Mutating an antibody Fv against the flagellar protein FlgN

The starting design is an antibody Fv that sits against a mostly helical surface of FlgN, a flagellar biosynthesis protein from Izhakiella. Every structure and outcome described here comes from computational prediction, and none from a laboratory measurement.

Target sequence: MAIKTEHIKALLREVQQDNQHYQQLIALLEQQHSAMISCNSPQLTDLNQQLLACYQQLRESAQRRVNSLKILGLPANSEGMRQLLSTLPSGLSERAAGWWQRLEQQTERCQQINSRNGRLLHAQQETFAALINSSSAGDFLYAE

Starting design: VH: QVQLQQSDAELVKPGASVKISCKASGYVITIPIMHWVKQKPEQGLEWIGYIYTWNSKTKYNEKFKGKATLTADKSSSTAYMQLNSLTSEDSAVYFCKMGEGIYWGQGTTLTVSS VL: DIVMTQSQKFMSTSLGNRVSVTCKASQNVDDYLAWFQQKPGQSPKTLIYSATTRNSGVPDRFTGSGSGTDFTLTINNVQSEDLAEYFCQQSFSDPNTFGGGTKLEIK

Folding the sequences together gives this model.
Amino acid sequence: MAIKTEHIKALLREVQQDNQHYQQLIALLEQQHSAMISCNSPQLTDLNQQLLACYQQLRESAQRRVNSLKILGLPANSEGMRQLLSTLPSGLSERAAGWWQRLEQQTERCQQINSRNGRLLHAQQETFAALINSSSAGDFLYAE
Amino acid sequence: QVQLQQSDAELVKPGASVKISCKASGYVITIPIMHWVKQKPEQGLEWIGYIYTWNSKTKYNEKFKGKATLTADKSSSTAYMQLNSLTSEDSAVYFCKMGEGIYWGQGTTLTVSS
Amino acid sequence: DIVMTQSQKFMSTSLGNRVSVTCKASQNVDDYLAWFQQKPGQSPKTLIYSATTRNSGVPDRFTGSGSGTDFTLTINNVQSEDLAEYFCQQSFSDPNTFGGGTKLEIK
């Protein structure tokens, strides 16, 4: 019981943190687009380093999410998250559902921006495989 | 934005039952939780309970167990509240609300009279 | 049950003034506190949720403060359209409970 409660608390805390990280990622992807249009190679090199750091953070968070869902006996997917959220007290459940919905929206937006940028800088997609090769924006929320 | 549209006002006899609907529209909520609230004229608000419209899991205020039954139709994004064995004490305006209480229905007036 | 108390049933003020509506919980509710505005004949409208977060479209002259047991809704530069009843609600524990309301009159 105490171990399950700590996993739930950590998972919810990380959802809130990831919303902030996805906002940073969106801002970096928009700067990448501008640098591509202006053909600013030094700026692109710098932005790619920042993007890699941000993706690493989000990948590690997704790995912890998968582990927490498995420890809780839940599917490591959107259905598992919905089941988890429905077990919480109503106030926390509603709040956490809002955080999760925002996170899903931000990952979808990131995928859209990255697809646009990927058409401009084809070779970069190999470095950002989780976002570029995803069949949906939600898949990289559950990286292994 | 989500909009919540409730069914029309009801005038019913004591002892009858009534079913009030609340349809959500305007976007997709991943985990919708529909709350129901009672307001009598010149009185405060009372929370009746909620339903997860995704899986129909419910929670009731103990005060309303046996009086209210919450159901949902996921395919039409509609939640329902049935009130049983109506008395004059059930005459009130009933609201649905969703999204951390951000979205409110317009209210459904129930009048129970002999 | 957590009792939510709004000690002022009625308040009267003038246009442009600052008013404070208070709400006290009988036990800790952290920041699971919302403020609603209800105008005569209308459904409630959420002003503040999570104790301090302003709902979209709500003027910035409305601010929420407090946590735990003591909460305040502050209305700066009161406008004529602020004539309404104001309720607090806790969602920390079941059953969710509401304050008794505070009616604001504008002279």

Numbering is sequential along each chain. Antibody residues are marked VH or VL, and unmarked residues belong to FlgN. The first two VH binding loops cover R82, Q83, L85, S86 and S90 and form hydrogen bonds to S93, E94 and E104. VL meets the stretch from S90 to R95. Each step mutates the best design so far, called the parent sequence.

Step 1 combines VH W54Y, VL Y32F and VL S91N. The tryptophan lies against R82 and Q83, the tyrosine covers G91, L92 and R95, and the serine shares a backbone hydrogen bond with G91. The variant ranks higher and becomes the parent sequence. VH Y54 keeps R82, VL N91 rests on G91, and the VH G99 backbone gains a hydrogen bond to E94. VL F32 retains the tyrosine's contacts, suggesting that the hydroxyl is dispensable, but no single mutation can be credited.

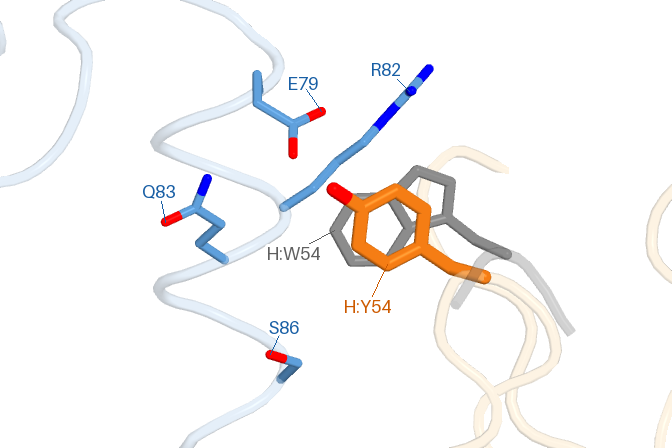
VH W54Y beside E79, R82, Q83 and S86, with the old side chain gray, the new one orange and target residues blue. In every panel, a dashed line is a polar contact in that particular model; the discussion ignores those that don't recur across predictions.

Step 2, VL N91Y, puts a ring in place of the asparagine resting on G91. It is predicted to be tolerated, ranking about the same, and the parent sequence stays. Tyrosine also touches G91, so there seems to be room for bulk but no reward for it.

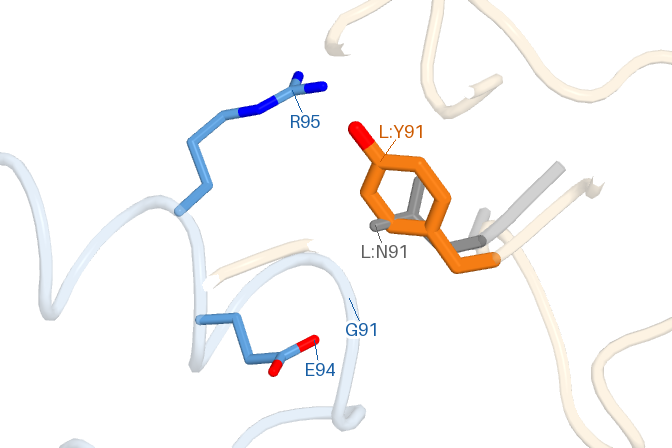
VL N91Y near G91, E94 and R95.

Step 3 makes VH Y52L, VH T53L and VL N91D. VH Y52 lies on S86 and hydrogen-bonds to S93 and the L88 backbone, VH T53 has no consistent contact, and VL N91 touches G91. The variant ranks far lower and is dropped. It cannot be placed reliably on FlgN. Leucine cannot supply the tyrosine's hydrogen bonds, although this step alone does not separate the three mutations.

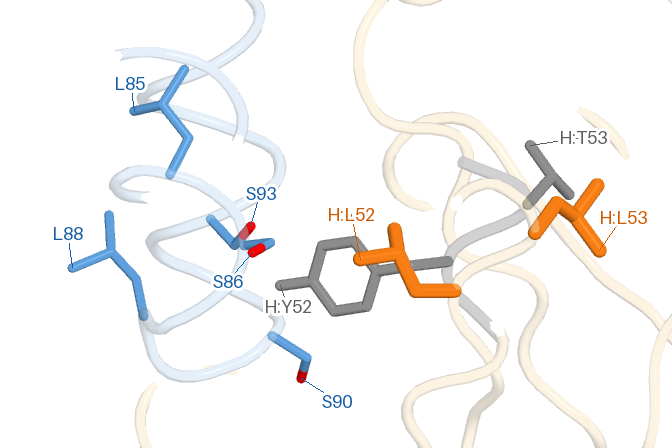
VH Y52L and VH T53L near S86, L88, S90 and S93.

Step 4, VL D94K, reverses the charge of a residue that hydrogen-bonds to S90. This is computed to be highly unfavorable and is not kept. No dependable binding position emerges, perhaps because lysine is longer and cannot accept a hydrogen bond as aspartate does.

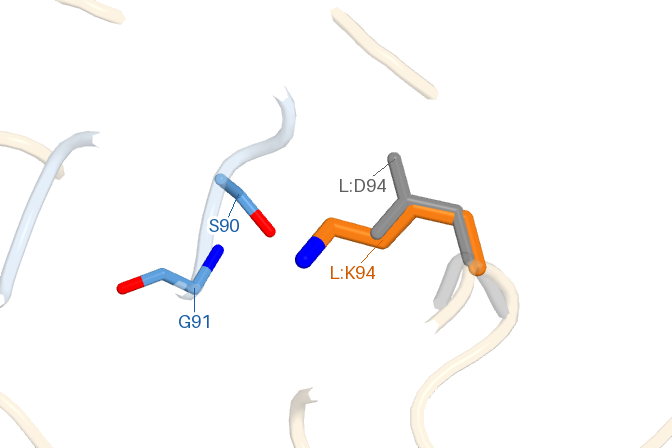
VL D94K overlaid on the parent's pose, beside S90 and G91.

In step 5, VL D31Y replaces an aspartate that holds R95 through a salt bridge and a backbone hydrogen bond. The mutation is predicted to be severely damaging and is discarded. The arrangement of the complex becomes uncertain, plausibly because a neutral ring cannot replace the charge pairing with arginine.

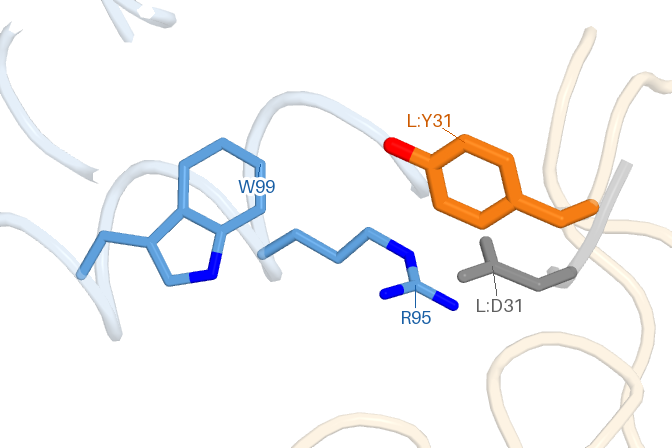
VL D31Y near R95 and W99.

Step 6 is VL F32Q, at the ring covering G91, L92 and R95. It ranks far lower, so phenylalanine stays. The Fv has no clear placement. A flexible, polar glutamine is probably a poor substitute for a flat face against glycine, leucine and the arginine side chain.

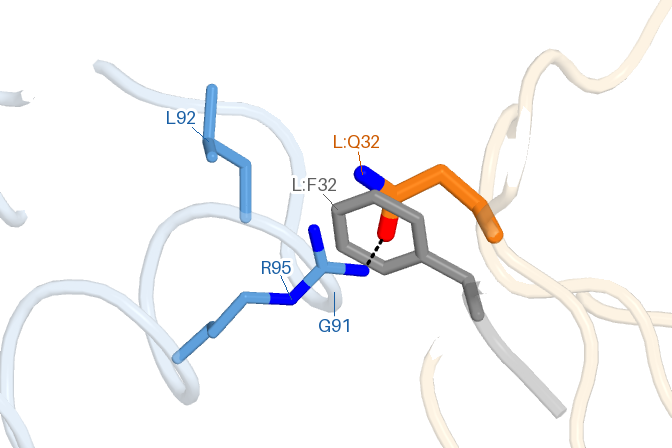
VL F32Q with G91, L92 and R95.

Step 7 makes VL N91D alone, again changing the contact with G91. The result is computed to be strongly unfavorable, and asparagine is retained. With no reliable complex here either, this mutation could suffice to explain step 3. Since serine, asparagine and tyrosine are all accommodated, the likely problem is negative charge near E94.

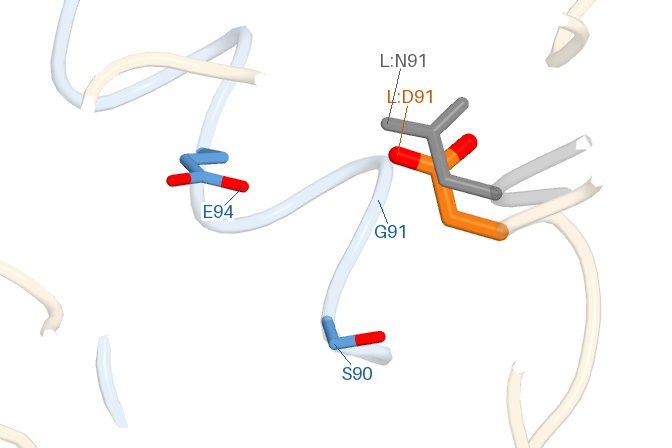
VL N91D near S90, G91 and E94.

Step 8 brings together VH I31V, VH Y54R and VH E100Q. The isoleucine touches R82 and L85, the tyrosine touches R82, and the glutamate contacts E94 and forms a salt bridge with R95. The variant ranks lower and is set aside. VH V31 keeps its neighbors and adds A97, but VH R54 brings positive charge close to R82, and VH Q100 loses the salt bridge. Either electrostatic change could contribute.

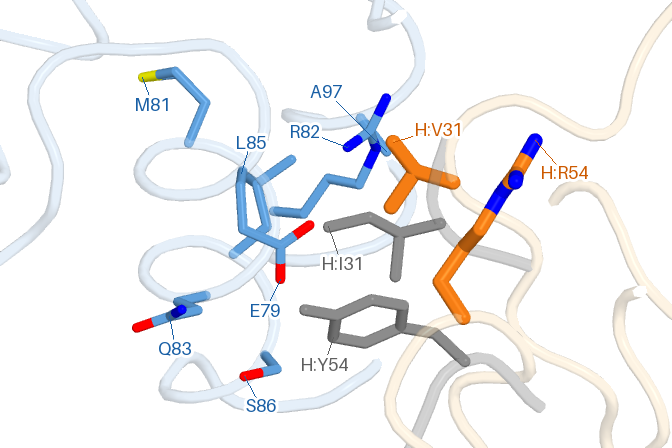
VH I31V and VH Y54R near R82, Q83, L85 and A97.

Step 9 introduces VH Y52T, VL D31E and VL S50Y. The tyrosine engages S86, L88 and S93, while both VL residues bond to R95. The combination is predicted to be damaging and is not carried forward. Its contacts are too uncertain to read, so the cost may lie in the missing VH ring, the altered partners of R95, or both.

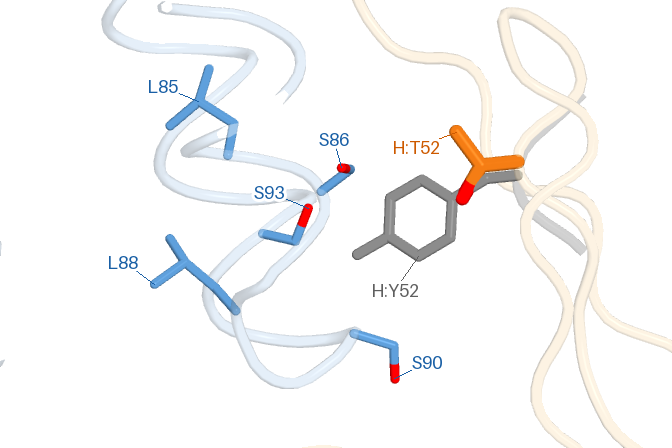
VH Y52T near S86, L88, S90 and S93.

Step 10 makes VH Y50F, VH Y54E and VH K57T, at residues that contact S90, R82 and the S86 backbone, respectively. The variant ranks about level with the parent sequence, which remains in place. VH F50 still meets S90, VH T57 rests on S86, and VH E54 has no lasting contact. These positions appear fairly permissive, though new VL hydrogen bonds to S90 and G91 may offset losses.

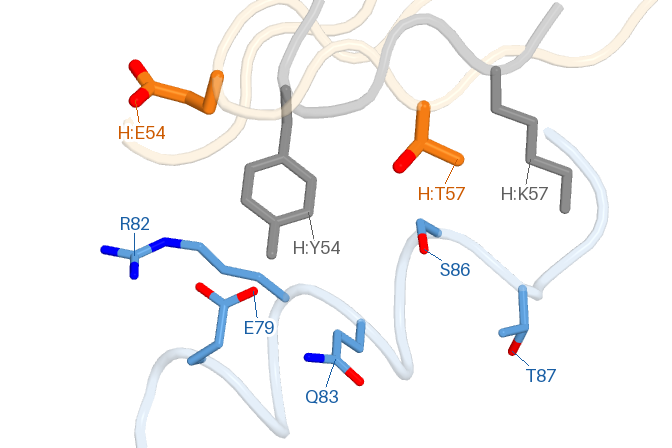
VH Y54E and VH K57T near R82, Q83, S86 and T87.

Step 11, VH Y52E, changes only the tyrosine that lies on S86 and bonds to L88 and S93. It is computed to be very unfavorable and is dropped. No trustworthy pose results, as with the variants carrying leucine or threonine here. The site probably needs a ring that both packs and positions a hydroxyl.

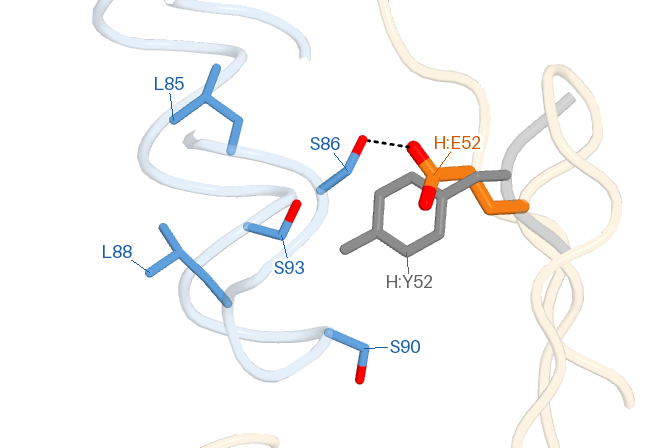
VH Y52E with L85, S86, L88, S90 and S93.

Step 12 combines VH I29P, VH I31R and VL N96K. VH I29 only grazes Q101, VH I31 lies against R82 and L85, and VL N96 just reaches S90. The set is predicted to be advantageous and gives the new parent sequence. VH R31 hydrogen-bonds to Q101 and VL K96 to S90, while VH P29 brushes R82. Nearby, VH P32 settles onto S93 and A97, VH Y27 replaces VH T30 as the partner of E104, and VH Y52 loses its bond to S93. Longer hydrogen-bond donors and a shifted loop may both help.

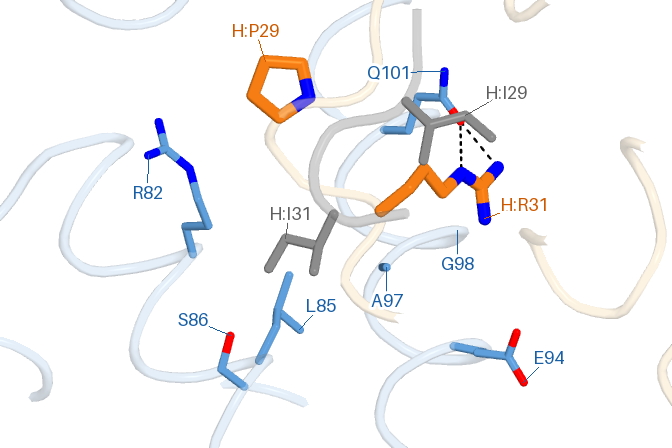
VH I31R and VH I29P near R82, L85, A97 and Q101.

Step 13, VL P95V, replaces a proline that makes no regular contact with FlgN. The variant ranks higher and becomes the parent sequence. Valine makes no regular contact either, but neighboring VL D94 regains a hydrogen bond to S90. Removing proline's backbone constraint may let the loop sit better.

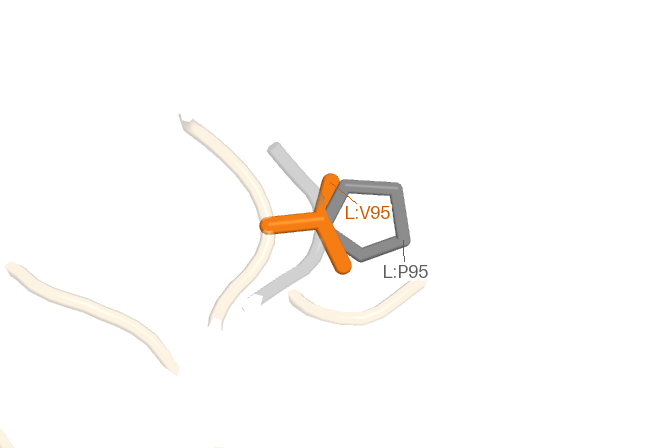
VL P95V, with no target residue close enough to draw.

Step 14 makes VH Y50F, VH Y54R and VH G99N. VH Y50 touches S90, and VH G99 skims E94. In this parent, VH Y54 hydrogen-bonds to E79 and Q83 and lies against R82, Q83 and S86. The variant ranks far lower and is discarded. It has no convincing placement. The first two mutations appeared earlier in variants that kept a pose, which casts suspicion on crowding at VH position 99, though repulsion from R82 may add to it.

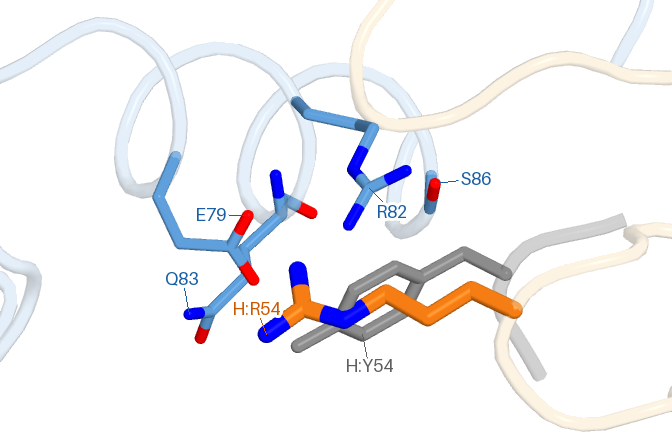
VH Y54R overlaid on the parent's pose, near E79, R82, Q83 and S86.

Step 15 combines VH Y27G, VH R31F and VH Y54F. VH Y27 rests on Q101, VH R31 contacts A97 and Q101, and VH Y54 bonds to E79 and Q83. The set is computed to be unfavorable, and the parent sequence stands. VH G27 hardly reaches Q101, VH F31 lies against R82, L85 and S86, and VH F54 keeps only R82. The new packing apparently fails to repay the lost contacts.

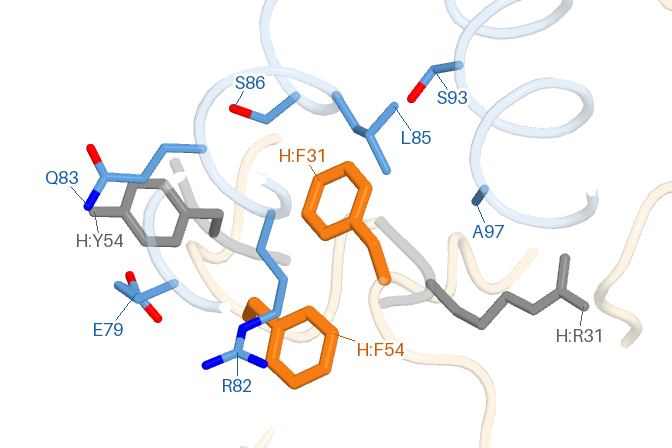
VH R31F and VH Y54F near E79, R82, Q83, L85 and S86.

The best design is the one from step 13, carrying VH I29P, I31R and W54Y together with VL Y32F, S91N, P95V and N96K. It ranks far higher than the start, and its interface is predicted with moderate confidence.

Final design: VH: QVQLQQSDAELVKPGASVKISCKASGYVPTRPIMHWVKQKPEQGLEWIGYIYTYNSKTKYNEKFKGKATLTADKSSSTAYMQLNSLTSEDSAVYFCKMGEGIYWGQGTTLTVSS VL: DIVMTQSQKFMSTSLGNRVSVTCKASQNVDDFLAWFQQKPGQSPKTLIYSATTRNSGVPDRFTGSGSGTDFTLTINNVQSEDLAEYFCQQNFSDVKTFGGGTKLEIK

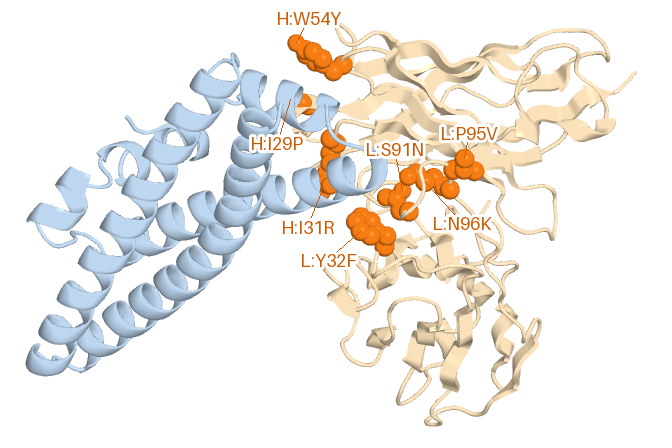
The final complex, with FlgN pale blue, the Fv pale orange and side chains that differ from the start as orange spheres.

The predictions favor a binder centered on FlgN's S86 to R95 segment. Around R95, they favor acidic partners at VL D31 and VH E100, with an aromatic ring at VL position 32 that also covers G91. They favor tyrosine at VH position 52 against S86 and the L88 backbone, and aspartate at VL position 94 beside S90, followed by valine rather than proline. Long donors at VH R31 and VL K96 appear to suit Q101 and S90, and VH Y54 appears to suit E79 and Q83, although this evidence comes from combined mutations. The predictions disfavor negative charge at VL position 91 and lysine at VL position 94. Less certainly, they also disfavor arginine at VH position 54, next to R82, and added bulk at VH G99, next to E94.